User: A tryptophan on a beta strand marks the site facing my nanobody on ribosomal silencing factor RsfS, from Planctomycetaceae. How do the two proteins meet?

Target: MTNATQTRVSKTDGQVTAIRSEAVVQRALENACRIANVCDEYRGLDTVVLDLTQVTPLFDYFVVTTGKSRRQLHAIADHSDDAMRDVGSQRRSTSGYETEWVCQDYGDVVLHVFSPDARNLYDLENLWADAPRVDWQAAVNNA

Starting nanobody: DVQLQASGGGSVQAGGSLRLSCVASQNIDSINIMGWYRQVPGSQRERVALIVVRINNYAGSVEGRFTISRDNAKNSIYLQMNNLKPEDSAVYYCRAFDGREYWGQGTQVTVSS

Structure prediction before any mutation:
Amino acid sequence: MTNATQTRVSKTDGQVTAIRSEAVVQRALENACRIANVCDEYRGLDTVVLDLTQVTPLFDYFVVTTGKSRRQLHAIADHSDDAMRDVGSQRRSTSGYETEWVCQDYGDVVLHVFSPDARNLYDLENLWADAPRVDWQAAVNNA
Amino acid sequence: DVQLQASGGGSVQAGGSLRLSCVASQNIDSINIMGWYRQVPGSQRERVALIVVRINNYAGSVEGRFTISRDNAKNSIYLQMNNLKPEDSAVYYCRAFDGREYWGQGTQVTVSS
């Protein structure tokens, strides 16, 4: 009898998809709420947390918010990064920092900071309209 | 300013495969949305496949049959289309979005029953 070690390569992005534990998903939820709290603290508008855990194995949550000025977009992005560093989560990439859509990828959570016009134009939430929304305000209020 | 050049269309029998390519004129590392749309005469362009950050998003009608991929070293994205059906016949357009919208020229895909 031959025991075969099976390694499966991800079909869409060329990376091996790991099985996530409940602890990893729970930590991602905590981090998403942490970022949403920063968005609120820096007066981000219409902050939404999308639960992608049943949609894709690549990410757990998107946090989406709106800033009215480039200075506010940067403040939200920079302070979110500070908060994540404080809990040991390293930013994997930032894109669009000088645009109306700042995107910060932490692996498990991705922060999207839009201007009002960009949020309406890109309509990112509609691509995953079926994804559940997290009641992040309840989580922040209980802390 | 991003210019996109799409290629790889052609004619194929139902059940066949095609691979579309789209080459960008500049580095694409920082482009948040790239992907493919298609259009049949008399209809609006419809989403086929997008890469948003690192997540692939597919129209339901192509999921499991089409695979989008990105090669930043070649400033390119690709659409592997397997198990093609007559209803996949359309002009396919690549799109890039970096705060401004860029479209490639279309490439015709024709699937015969």

Expert: All structures and binding effects here are computed rather than measured. Numbering runs sequentially along each chain, without an antibody scheme.

That tryptophan is target W101, and the binder's first loop, CDR1, rests N32 and I33 against it. In CDR2, binder L50, V52 and I55 cover a hydrophobic patch including target F59, F62, L124, L127 and W128, while binder R54 pairs with target D105. In CDR3, binder F97 meets target L121 and Y122. Each candidate is built on, and compared with, the parent sequence, meaning the best design so far.

User: Should I worry that S30G, N32A, F97Q and D98G might wreck binding?

Expert: Yes, binding is predicted to worsen sharply. In the parent sequence, binder N32 hydrogen-bonds to target S95, which alanine cannot reproduce, and F97Q removes a ring lying against target L121 and Y122. Either loss could matter, but the candidate has no reliable pose to inspect.

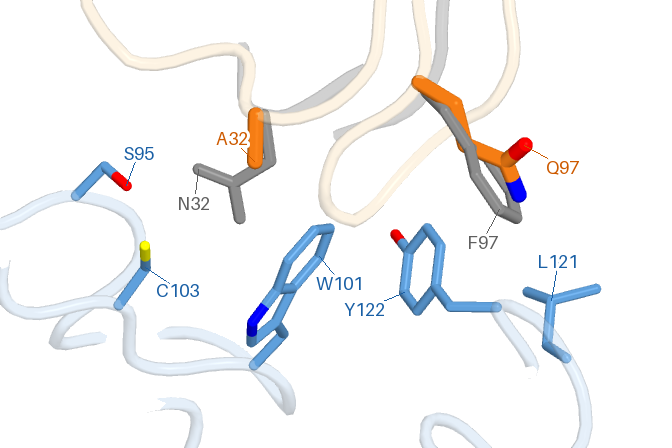
N32A and F97Q are shown near target S95, W101 and Y122, with old side chains gray, new ones orange and target residues blue. The close-ups each come from a single predicted structure, whose polar contacts are dashed; the text counts only contacts that most of the models share.

User: With S30D, V53S, F97V and G99L, does the binder hold on more firmly?

Expert: No, far less firmly, by prediction. No convincing complex emerges. The swaps plausibly weaken the packing of binder V53 against target C103 and binder F97 against target Y122, while replacing glycine may restrict CDR3.

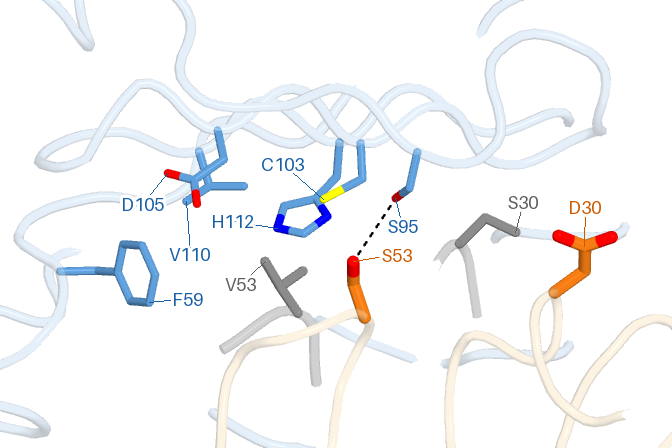
V53S and S30D appear with target S95, C103 and D105.

User: Judge S30T, N56W, Y58W and R100K: does binding drop?

Expert: Yes, predicted binding drops steeply. Binder S30 only grazes target S95, and the other three have no stable partner, so the old contacts do not explain this. The new placement is uncertain.

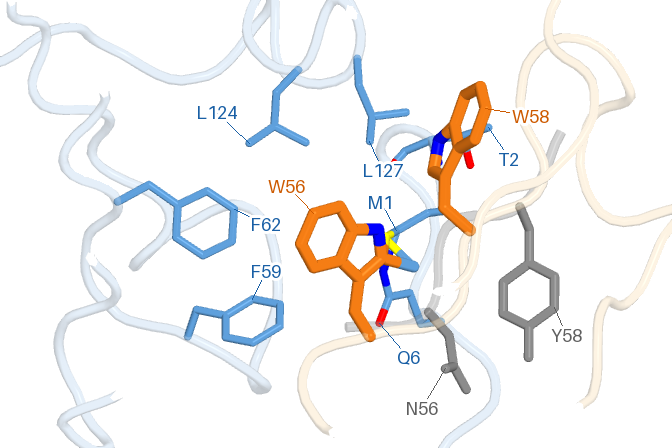
N56W and Y58W are drawn with target F59, F62, L124 and L127.

User: Does the candidate with N32I, R54L, Y58V and G99N lose or gain affinity?

Expert: It is expected to lose a great deal. Leucine cannot keep binder R54's salt bridge to target D105, nor isoleucine binder N32's hydrogen bond to target S95. Without a dependable pose, these remain possible causes.

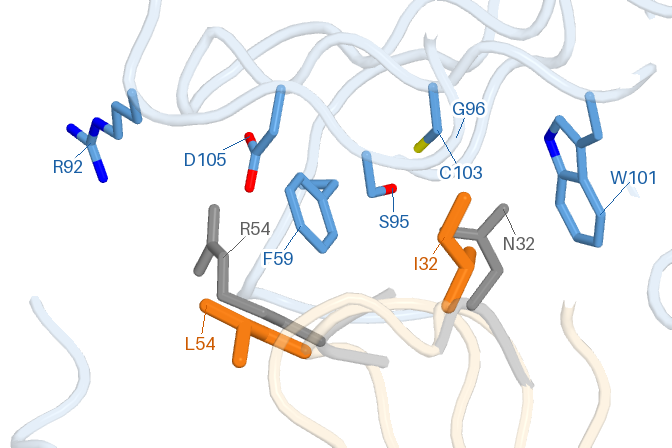
R54L and N32I are laid onto the parent's pose beside target S95, W101 and D105.

User: Is it true that S30G, N32R and I33F leave binding unaffected?

Expert: No, modelled binding rises. Binder R32 keeps the hydrogen bond to target S95 and adds bonds to the backbone of target S95 and W101, though it gives up C103. Binder F33 reaches target Y122 as well as W101, while binder G30 makes no lasting contact. Longer reach may help, but no swap is isolated. All three enter the parent sequence.

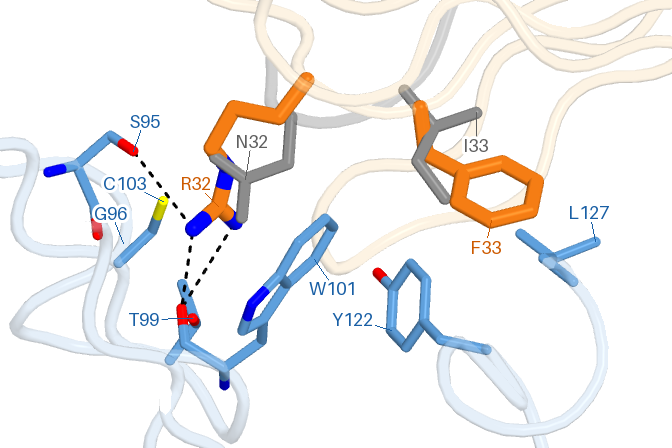
N32R and I33F are shown with target S95, W101 and Y122.

User: Is R32Y a gain or a loss?

Expert: A large predicted gain, and it carries forward. Tyrosine gives up arginine's hydrogen bonds to target S95 but keeps one to the W101 backbone, and lies against target S95, G96, W101 and C103. Binder V52 also picks up packing with target F62 and L124. A flat ring with a polar tip seems to suit this sheet better than a flexible, charged chain.

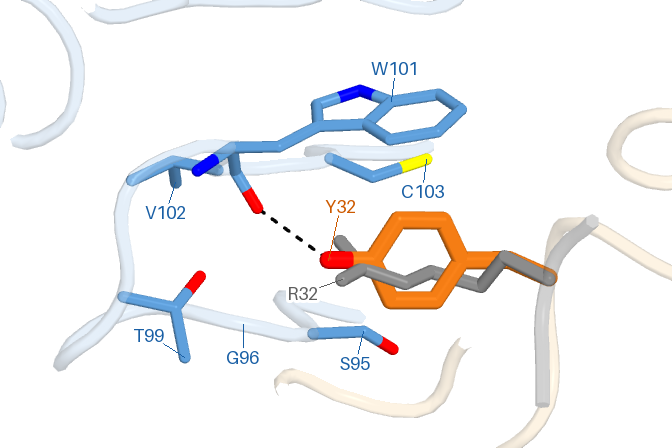
R32Y appears beside target S95, G96, W101 and C103.

User: I'm worried about F33L, R95I and G99S. Should I be?

Expert: Yes, binding is predicted to become much worse. Binder F33 touches target W101 and Y122, and binder R95 also leans on that tyrosine. Smaller replacements may leave these rings poorly covered, although no trustworthy pose shows it.

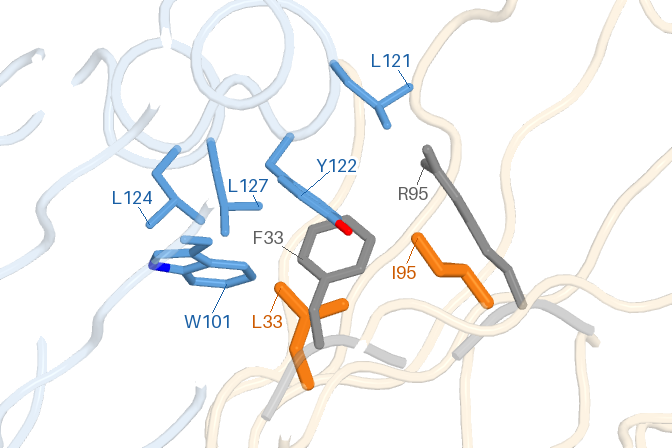
F33L and R95I are drawn near target W101 and Y122.

User: Would F33Y, I55Y, N57V and E101Y give a firmer hold?

Expert: No, the computed hold is far weaker, with no settled arrangement. Binder N57 hydrogen-bonds to the backbone of target L127, which a valine side chain cannot do. Tyrosine might also fit poorly where binder I55 meets target T56, F59 and W128.

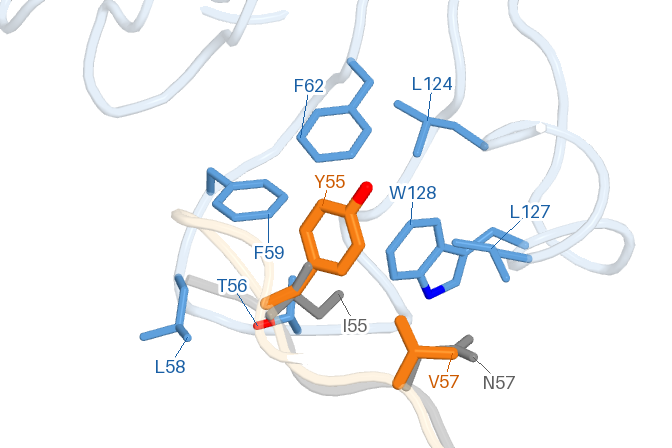
I55Y and N57V are overlaid on the parent's pose near target T56, F59, L127 and W128.

User: Does binding drop with F33L, R95K, F97L and G99V?

Expert: Yes, it drops heavily in the prediction. Binder F33 and F97 both press against target W101 and Y122. Leucines stay hydrophobic but lack those broad aromatic faces, a possible cause, though the new contacts are unresolved.

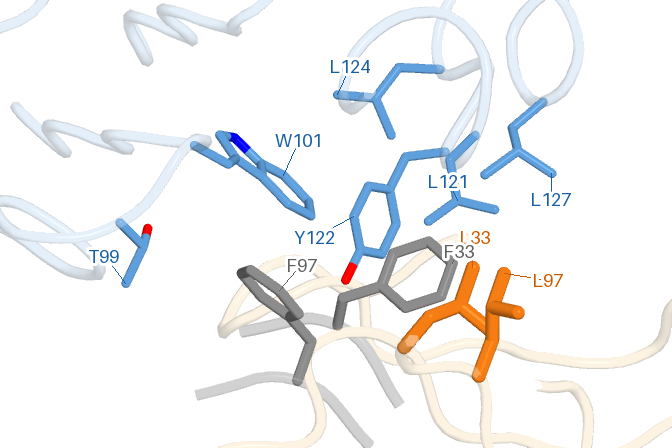
F33L and F97L appear with target W101, L121 and Y122.

User: Tell me whether L50I, R54T and G99A lose or gain affinity.

Expert: They lose much of the predicted affinity. Binder R54 pairs with target D105, hydrogen-bonds to the G107 backbone and rests on F59. Threonine is uncharged and probably too short to substitute. Binder L50's contact with target L127 may suffer too, but the candidate cannot be placed reliably.

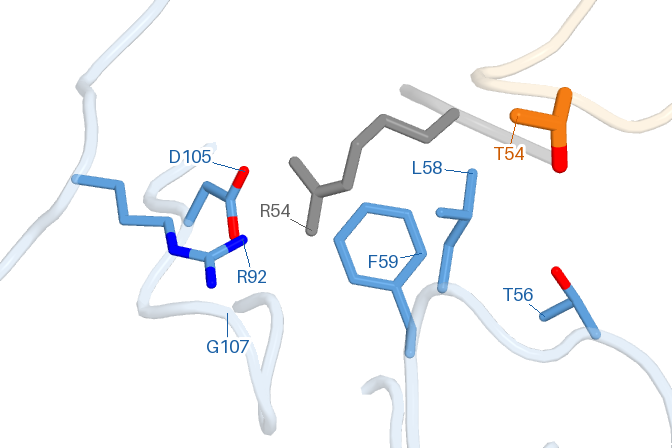
R54T is shown among target F59, R92, D105 and G107.

User: Is binding unaffected by Y32N, F33I and D98I?

Expert: No, it is expected to drop. Binder N32 hydrogen-bonds to target S95 and the W101 backbone but lacks tyrosine's packing against S95 and G96. Binder I33 retains both aromatic partners, position 98 stays out of contact, and binder N57 stops packing against target L127. Reduced surface coverage is a plausible reason.

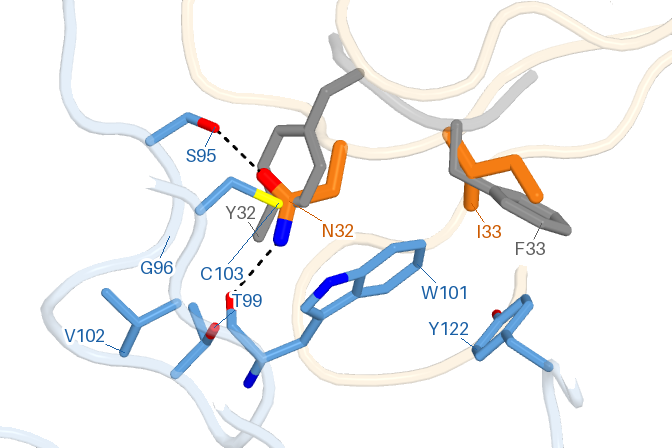
Y32N and F33I are drawn with target S95, G96, W101 and Y122.

User: In your view, are V52F, R54V, F97R and G99T a gain or a loss?

Expert: A large computed loss, with no credible pose. Phenylalanine may crowd the space binder V52 fills between target F62, L124 and W128. The candidate also removes the salt bridge to target D105 and a ring beside target W101.

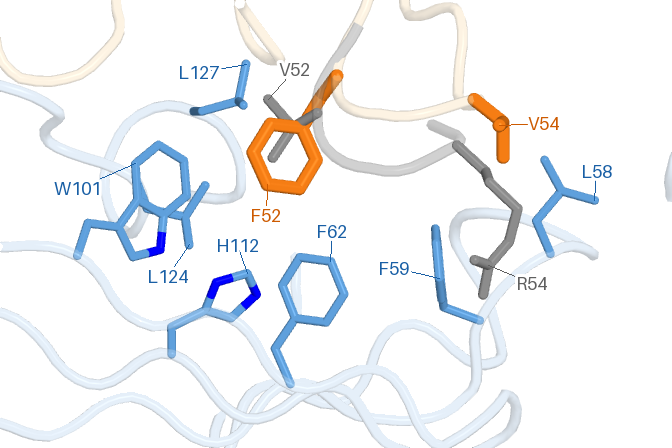
V52F and R54V appear near target F59, F62 and L124.

User: Should I fear that M34I, I55L, F97Y and D98R spoil binding?

Expert: No, they are predicted to enhance it. Binder L55 keeps target T56, F59 and W128 and also reaches target V55. Binder Y97 preserves the ring packing and adds hydrogen bonds to target T99 and the W101 backbone. Either could explain the gain. Binder positions 34 and 98 have no steady partners, and binder Y32 loses target G96. All four swaps join the parent sequence.

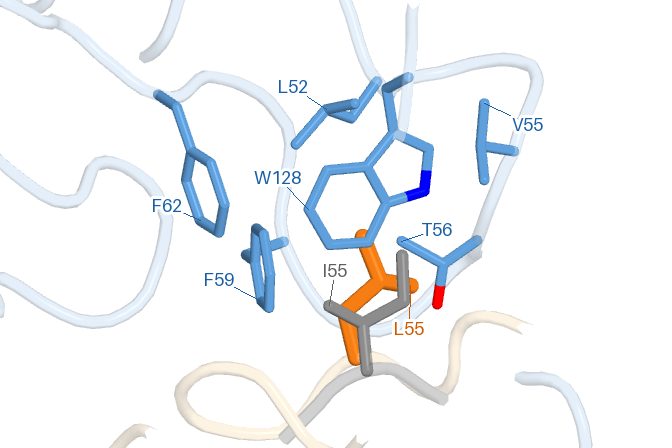
I55L is shown with target V55, T56, F59 and W128.

User: Would Y32D grip the target more firmly?

Expert: No, the modelled grip is far looser. Aspartate hydrogen-bonds to target S95 but loses tyrosine's packing against S95, W101 and C103, along with the bond to the W101 backbone. Binder V52 also loses target F62. A short, charged group apparently cannot cover this surface, and is costly to shield from water.

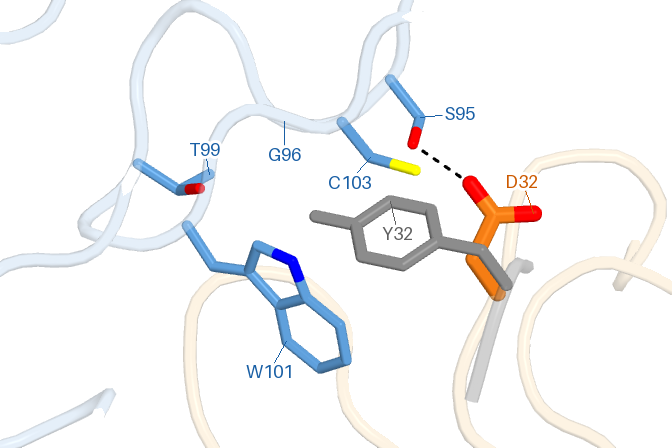
Y32D is drawn beside target S95, W101 and C103.

User: Judge L55Y: does binding fall?

Expert: Yes, predicted binding falls. Tyrosine keeps all of leucine's partners and adds a hydrogen bond to target W128, while binder Y97 gains one to the backbone of target E100. The contacts do not explain the loss; perhaps the patch prefers a smaller, nonpolar side chain.

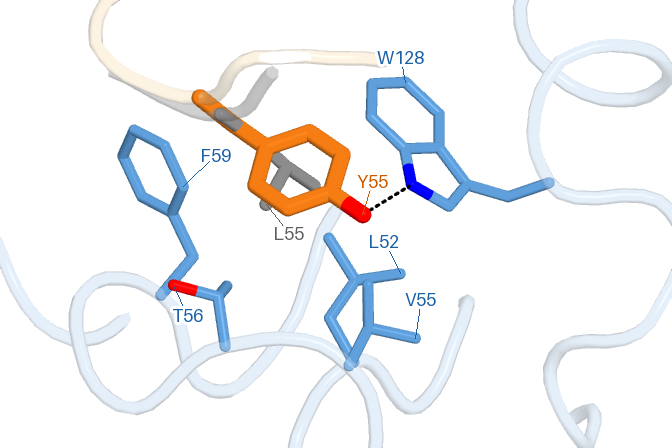
L55Y appears with target V55, T56, F59 and W128.

User: Do Y32F, L55F, Y97N and R100S lose or gain affinity?

Expert: Computed affinity falls a long way. Binder F32 keeps its packing but, lacking the hydroxyl, loses the bond to target W101's backbone. Binder N97 bonds to target Y122 while giving up T99 and W101. Binder F55 trades target V55 and F59 for D60 and F62. Target Y122 gains a bond from binder E101 but loses binder R95 and a glancing touch from position 100. The missing tyrosines are plausible causes, though neither is isolated.

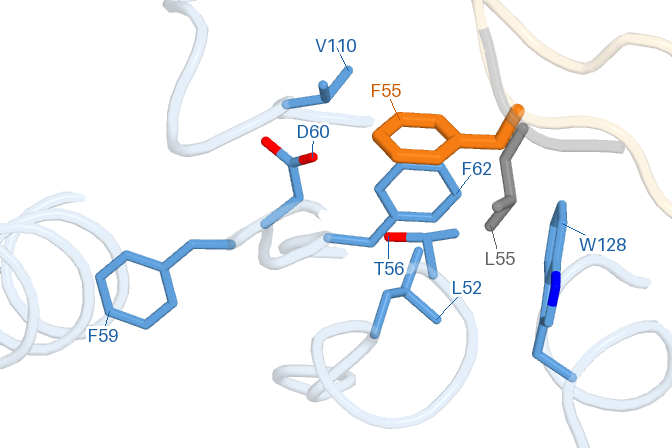
L55F is shown among target T56, F59, D60, F62 and W128.

User: Is it true that R54Y, N56R and R95H make no difference?

Expert: No, binding is predicted to drop severely, and the pose is unclear. Tyrosine cannot replace binder R54's charge pairing with target D105, and histidine may miss binder R95's contact with target Y122. Binder N56 only brushes target W128 in the parent sequence.

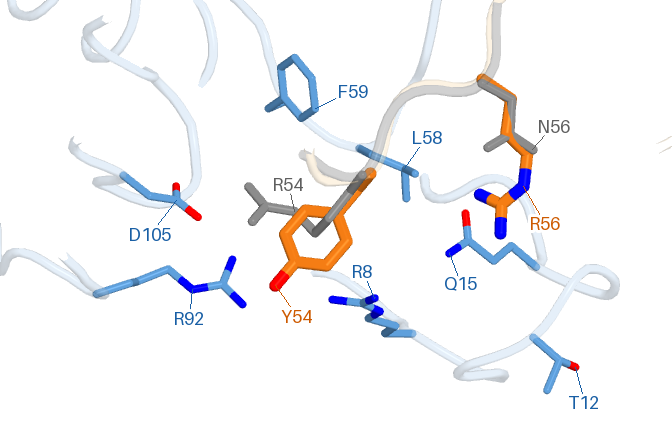
R54Y and N56R are placed on the parent's pose with target F59, R92 and D105.

User: Which design comes out best, and what does this target want?

Expert: The best carries S30G, N32Y, I33F, M34I, I55L, F97Y and D98R. It is predicted to bind far better than the start, with a confidently modelled interface.

Final nanobody: DVQLQASGGGSVQAGGSLRLSCVASQNIDGIYFIGWYRQVPGSQRERVALIVVRLNNYAGSVEGRFTISRDNAKNSIYLQMNNLKPEDSAVYYCRAYRGREYWGQGTQVTVSS

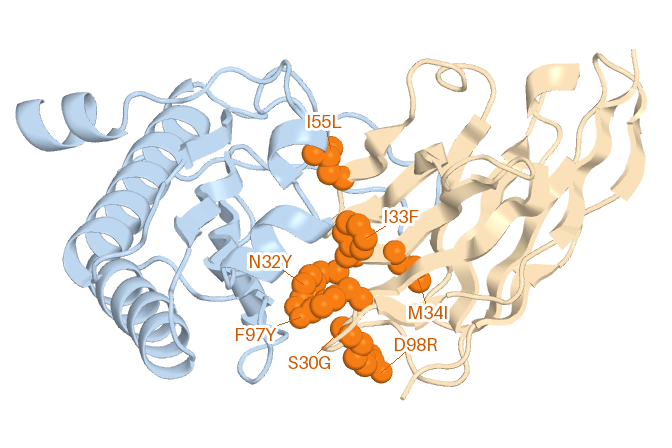
The final complex shows the target in pale blue and the binder in pale orange, with side chains that differ from the start as orange spheres.

The predictions favor aromatic side chains around target W101 and Y122. The clearest case is tyrosine at binder position 32, which covers the sheet, bonds to its backbone and beats both arginine and aspartate in single swaps. Binder F33 and Y97 complete the cluster, though their support comes from combined swaps.

On the hydrophobic patch around target F59 and W128, they favor moderate aliphatic side chains: binder L50, V52 and L55, with leucine beating tyrosine at 55 directly. At the edges, they favor keeping binder R54 against target D105, despite nearby target R92, and binder N57 against the backbone of target L127.

They argue against shrinking the aromatic cluster or adding bulk just to gain a hydrogen bond. Every candidate replacing binder R54, R95 or G99 also fares far worse, always alongside other swaps, so retaining those residues is the cautious choice.